Student: The target is a tail assembly chaperone from Herbiconiux: MTSPIDDFDAILDAAESAERAPVELEVALGDQVVTFEFIPMDGLEYSDLVATHPPRPTAQTDAGVGFNSHAAVRDLPVKYIRRVVDGERREITQEQWDRAFSRFLGRDVELAATCLWGVNFYTPNARVQQLKKA

The starting design is a 90-residue minibinder: SNILNYDVLGAIFQINPKAFVKLLQFAYGVGNPEKKKKEIREILEEMDLEDVEKLYDLILDLVEETEDEDKRESFKEVAEILKEVIKKKQ

Predicted complex (target, then binder):
Amino acid sequence: MTSPIDDFDAILDAAESAERAPVELEVALGDQVVTFEFIPMDGLEYSDLVATHPPRPTAQTDAGVGFNSHAAVRDLPVKYIRRVVDGERREITQEQWDRAFSRFLGRDVELAATCLWGVNFYTPNARVQQLKKA
Amino acid sequence: SNILNYDVLGAIFQINPKAFVKLLQFAYGVGNPEKKKKEIREILEEMDLEDVEKLYDLILDLVEETEDEDKRESFKEVAEILKEVIKKKQ
């Protein structure tokens, strides 16, 4: 294998196999604590999700993030959400997400929306600076 | 109100996403508060001192800006944990 810094295909291969750092959120659903995992979206899919959820005129949260993050997280494709059960990731269906989300309290909705925004907002500049630190 | 300062929240997330989620869950009363505080302390003890110090300043900003009394008190408790961790690392 050639040096990774001199071989762009090798850099791309490594990037394609790297896990993106997800975030976890605990939600009380009935008498159970359910852990959801939010996975960073492909950049174009995130851009499309943002574009289809324009900010509400009177919502200060929407002005802060630039879109209706509460509606966006409700409509999040389930390939970017998993359940975590005893350290194992389990897929959920869109119907299951819709049902779970319908039971979220306002604080749960706000936290979930913040997770969607936060996991996709982790900027290339912050990552670039982290990698440059030896 | 329920409105959060997203500039401060974004800065916190960039320092440590795991700490961010646990801190907000604690402040919003999600889960067992004593277990959540223990989890927060464990994450903070693994962080670099510089990052913990930055996080402390940001949490103090949240204490000053948060109008909701319960959330503000939770952020004050987090600030005390951060101060203890900073003292240990110095």

How does it sit on the target?

Tutor: It has no reliable placement. Every structure and every change in binding here is computed from a model of the interface, and none is measured.

Student: What does changing the binder's glutamine 25 to glutamate do?

Tutor: The modelled interaction gets stronger, and this mutant becomes the parent for further edits. The binder now settles, with Glu25 in helix 2 resting against target Leu25 and hydrogen bonding to the backbone of target Glu26. A carboxylate accepts hydrogen bonds well, which may outweigh repulsion from that target residue's own negative charge.

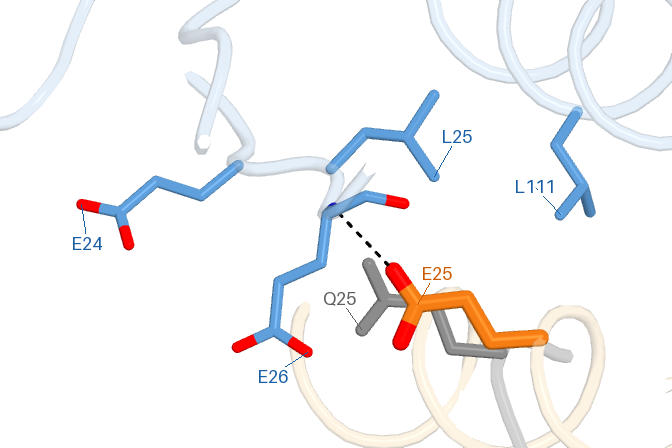
Glutamine 25 to glutamate, with the old side chain gray, the new one orange, and target Glu24, Leu25, Glu26 and Leu111 blue. In every panel, a dashed line is a polar contact in that particular model; the text follows the consensus of the predictions, so the two can differ.

Student: And tyrosine 6 to histidine with tyrosine 28 to glutamate?

Tutor: That scores below the parent. Tyr6 in helix 1 normally covers target Gly64, Val65 and Trp117, while Tyr28 in helix 2 lies against target Arg107, Glu110 and Leu111. The mutant's placement is uncertain, perhaps because smaller, more polar side chains cover these patches poorly.

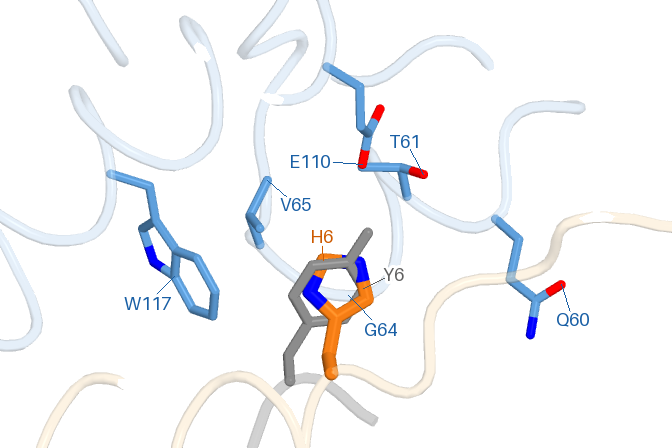
Tyrosine 6 to histidine, with target Gly64, Val65, Glu110 and Trp117.

Student: What about glycine 31 to proline?

Tutor: The prediction is essentially unchanged, so the parent stays. Neither residue at this loop position keeps contact with the target. A salt bridge between binder Lys22 and target Glu26 disappears without evident cost.

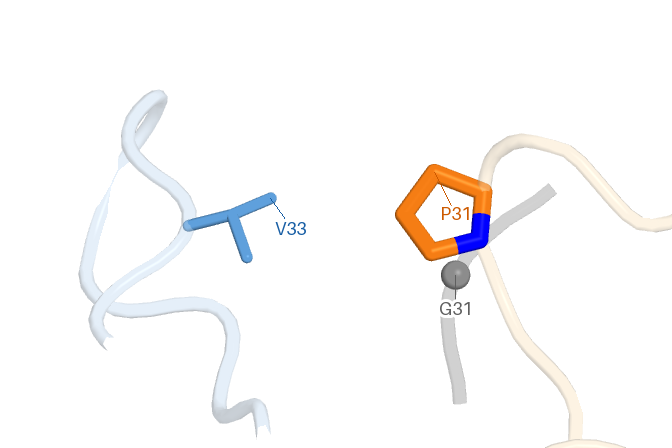
Glycine 31 to proline, with target Val33.

Student: Take phenylalanine 13 to alanine, lysine 22 to glutamine, glutamate 25 to tyrosine and lysine 36 to glutamine.

Tutor: Together they are expected to hurt badly, and the binder no longer settles. Alanine lacks the ring that Phe13, in helix 1, sets against target Val23, Gly118 and Val119. Neutral glutamines cannot replace the lysines' salt bridges to target Glu26, and the Glu25 carboxylate goes too. Any of these losses could contribute.

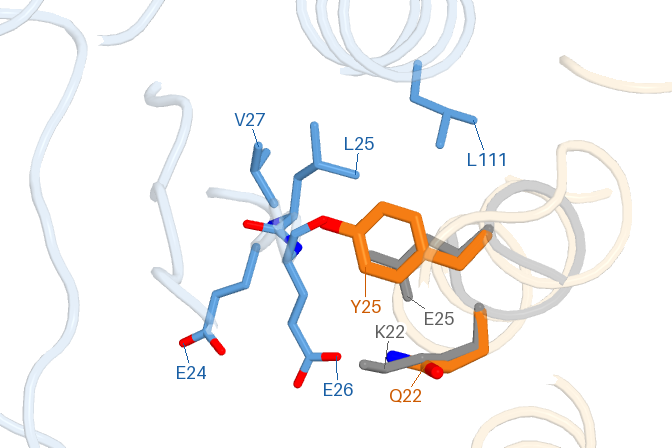
Glutamate 25 to tyrosine and lysine 22 to glutamine, overlaid on the parent's pose, with target Leu25 and Glu26.

Student: How do tyrosine 6 to valine and tyrosine 28 to phenylalanine fare?

Tutor: The modelled interaction gets much weaker, with no dependable pose. Valine probably cannot span target Val65 and Trp117 as tyrosine does. Phenylalanine keeps a ring for target Leu111 but drops the hydroxyl, and the two effects cannot be separated.

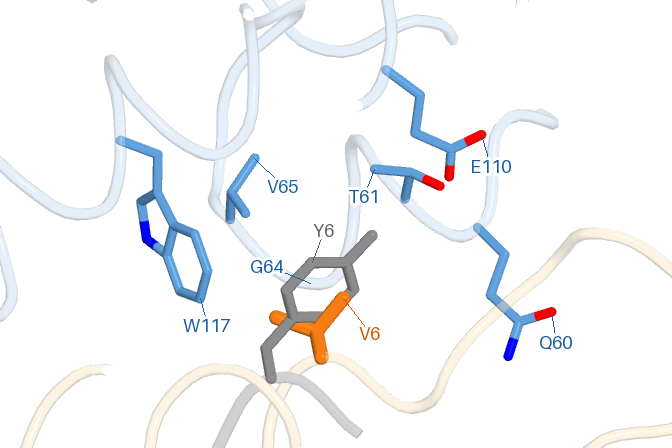
Tyrosine 6 to valine, with target Gly64, Val65 and Trp117.

Student: Suppose tyrosine 28 to phenylalanine comes with alanine 19 to leucine, valine 21 to serine and glycine 31 to serine.

Tutor: This mutant scores below the parent and has no clear placement. Binder Ala19 and Gly31 have no lasting contacts to lose, but Val21 in helix 2 meets target Val23 and Leu25. Polar serine plausibly suits that greasy strand less well, though the missing tyrosine hydroxyl could also matter.

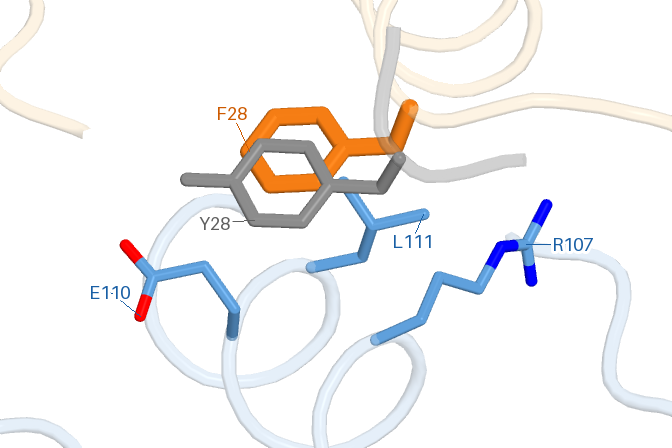
Tyrosine 28 to phenylalanine, with target Arg107, Glu110 and Leu111.

Student: What happens with lysine 22 to asparagine alone?

Tutor: It is expected to hurt greatly, leaving the pose unresolved. Short, neutral asparagine cannot form the salt bridge from helix 2 to target Glu26. Yet the Pro31 mutant loses that bridge harmlessly, so the contact doesn't fully explain this. Asparagine's poor fit in helices may contribute.

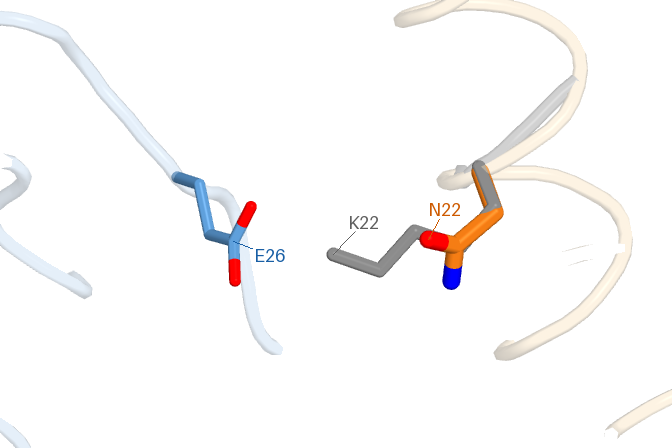
Lysine 22 to asparagine, overlaid on the parent's pose, with target Glu26.

Student: And aspartate 7 to proline with proline 17 to valine?

Tutor: The pair scores far below the parent. Binder Asp7 only grazes target Tyr122, as binder Pro17 does target Val23, so contacts say little about why the mutant fails to settle. Proline lacks a backbone amide hydrogen and might distort helix 1.

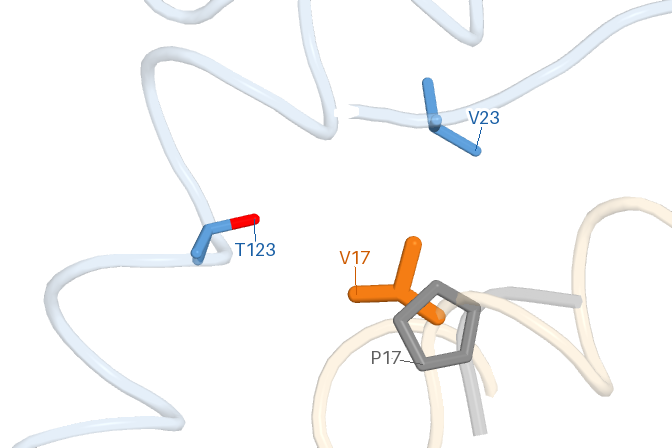
Proline 17 to valine, with target Val23 and Thr123.

Student: What of aspartate 7 to asparagine, phenylalanine 13 to serine, proline 17 to asparagine and glutamate 25 to aspartate?

Tutor: The modelled interaction weakens sharply, and no firm pose emerges. Besides altering two marginal contacts, this strips away the binder's Phe13 ring. Aspartate keeps the charge of Glu25 but is one carbon shorter, possibly too short to reach the backbone of target Glu26.

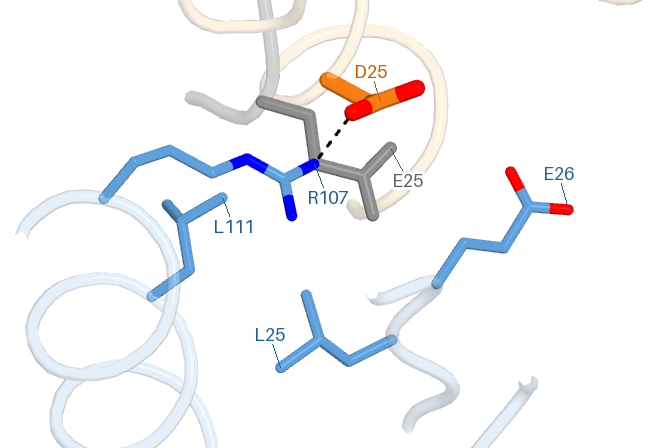
Glutamate 25 to aspartate, with target Leu25, Glu26, Arg107 and Leu111.

Student: How about leucine 24 to tyrosine and tyrosine 28 to methionine?

Tutor: They are expected to hurt a great deal. The parent's Leu24, in helix 2, fits against target Leu111 and Thr114, where tyrosine may be too bulky. Flexible methionine offers no flat ring to target Arg107, Glu110 and Leu111. With the mutant's position undetermined, both explanations are tentative.

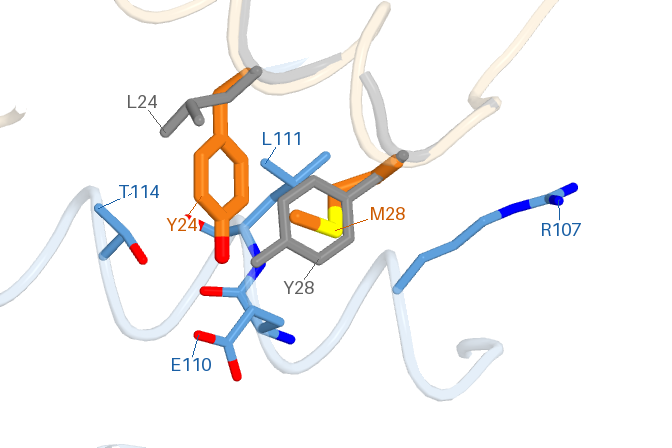
Leucine 24 to tyrosine and tyrosine 28 to methionine, overlaid on the parent's pose, with target Arg107, Glu110, Leu111 and Thr114.

Student: What do lysine 22 to histidine and lysine 54 to leucine do?

Tutor: They score below the parent, with an uncertain pose. Histidine is shorter than lysine and mostly neutral, so it probably pairs poorly with target Glu26. Binder Lys54 in helix 4 has no lasting target contact, so any effect there is likely indirect.

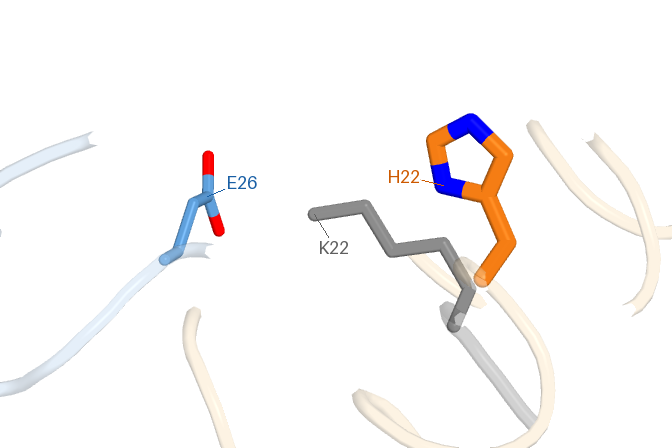
Lysine 22 to histidine, with target Glu26.

Student: What about phenylalanine 20 to valine with glycine 31 to proline?

Tutor: The modelled interaction gets much stronger, making this the new parent. Phe20 in helix 2 leans on target Thr114, whereas neither Val20 nor Pro31 holds a target contact. Binder Phe13 trades target Val23 and Val119 for Trp117 and Tyr122, binder Glu25 gains a backbone hydrogen bond to target Arg107, and binder Leu24 eases off target Thr114. Since Pro31 alone changes little, Val20 probably drives the gain, alone or with the proline. Less bulk there may let neighbouring residues seat better.

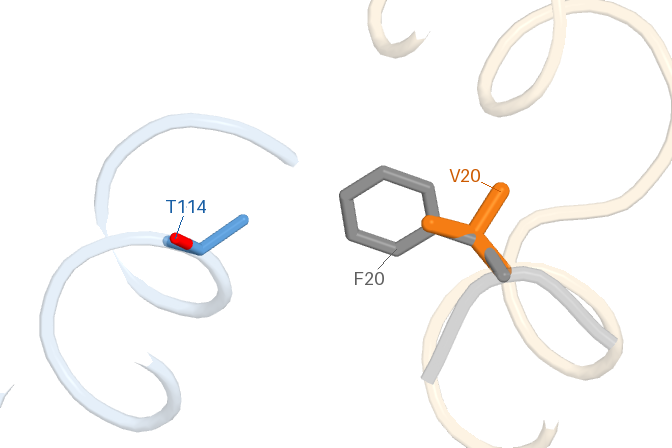
Phenylalanine 20 to valine, with target Thr114.

Student: From that parent, what do glutamate 25 to aspartate and glycine 29 to aspartate do?

Tutor: They score far below it, with no reliable placement. Binder Glu25 and the loop residue Gly29 both hydrogen bond through their backbones to target Arg107. Replacing glycine may restrict the loop's shape, while Asp25 may fall short of target Leu25 and Glu26.

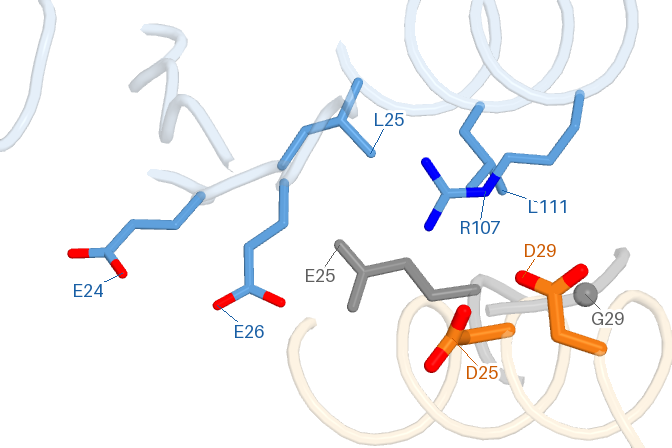
Glutamate 25 to aspartate and glycine 29 to aspartate, with target Leu25, Glu26 and Arg107.

Student: And leucine 4 to alanine, glycine 10 to leucine, tyrosine 28 to glutamine and glycine 29 to alanine?

Tutor: The modelled interaction becomes far weaker and the pose doubtful. In helix 1, Leu4 brushes target Glu110 and Thr114, and Gly10 skims target Trp117 and Tyr122, where leucine might crowd. Losing the binder's Tyr28 ring and Gly29 flexibility could also loosen its hold on target Arg107.

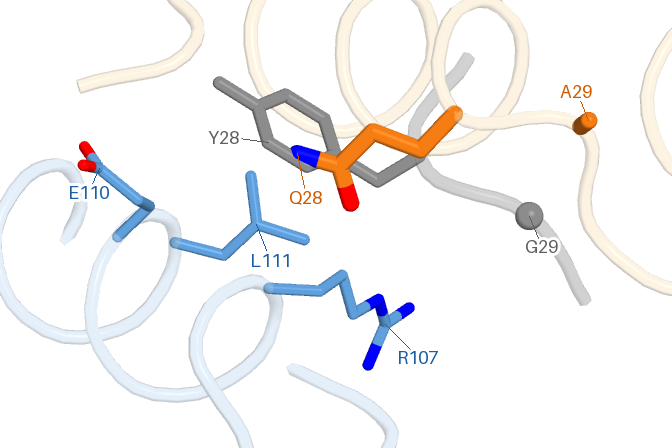
Tyrosine 28 to glutamine and glycine 29 to alanine, with target Arg107, Glu110 and Leu111.

Student: Consider isoleucine 3 to valine, leucine 23 to isoleucine, isoleucine 43 to valine and lysine 54 to glutamate.

Tutor: These are expected to help, and all four are carried forward. Binder Ile3 touches target Gln60, but none of the new residues keeps a target contact. Binder Tyr28 gains a backbone hydrogen bond to target Arg107. Subtle repacking of the helices might be responsible, though no single edit can take the credit.

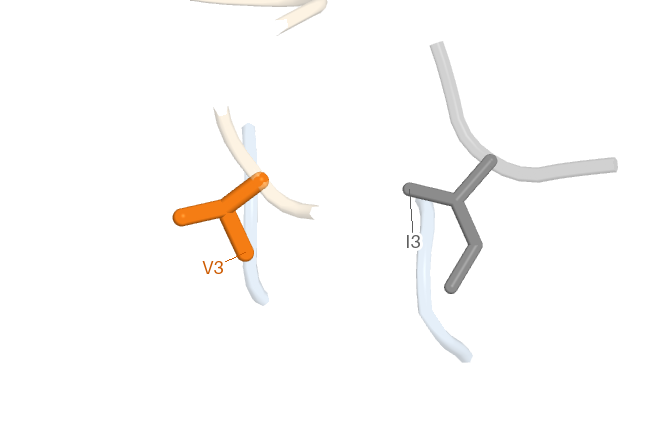
Isoleucine 3 to valine, with the previous parent overlaid on the new pose.

Student: What follows from glycine 10 to tyrosine, isoleucine 12 to arginine, leucine 24 to isoleucine and glutamate 39 to proline?

Tutor: The mutant scores far below the parent and finds no definite position. Tyrosine may crowd target Trp117 and Tyr122. Proline removes a negative charge near target Glu26 but risks breaking helix 3. The parent's Ile12 and Leu24 have little target contact to lose.

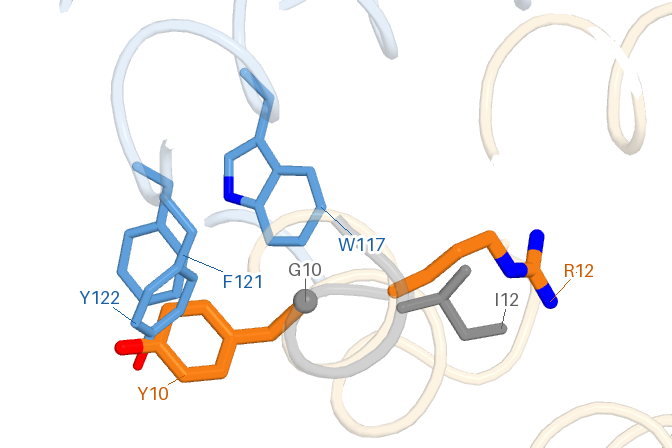
Glycine 10 to tyrosine and isoleucine 12 to arginine, overlaid on the parent's pose, with target Trp117, Phe121 and Tyr122.

Student: Which design comes out best overall?

Tutor: The one with Val3, Val20, Ile23, Glu25, Pro31, Val43 and Glu54, which scores far above the start: SNVLNYDVLGAIFQINPKAVVKILEFAYGVPNPEKKKKEIREVLEEMDLEDVEELYDLILDLVEETEDEDKRESFKEVAEILKEVIKKKQ

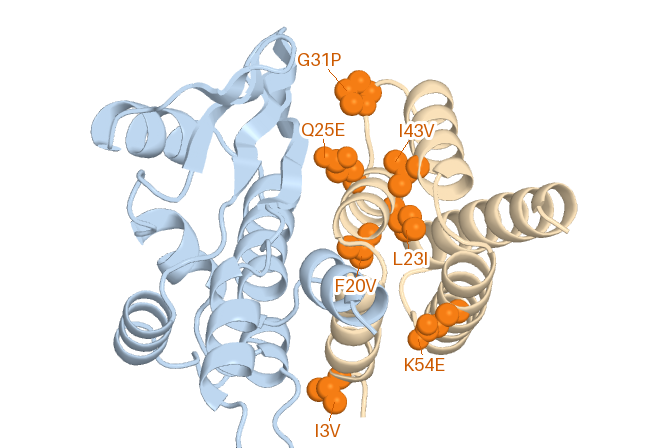
The final complex, with the target pale blue, the binder pale orange, and side chains that differ from the start as orange spheres.

Student: What does this target want from a binder?

Tutor: The predictions favor aromatic rings at three binder positions: Tyr6 on target Val65 and Trp117, hydrogen bonding to Glu110; Phe13 on target Thr114, Trp117 and Gly118; and Tyr28 on target Arg107, Glu110 and Leu111. Along the target's strand, they favor the binder's hydrophobic Val21, Glu25 reaching the backbone, and Lys36 pairing with target Glu26. The backbones of binder residues 25, 28 and 29 hold target Arg107. The predictions also favor keeping binder Lys22 and a smaller side chain at position 20. Shrinking the rings, shortening Glu25, enlarging Gly10 or Gly29 and adding helical prolines all look best avoided, though that evidence comes from combined edits.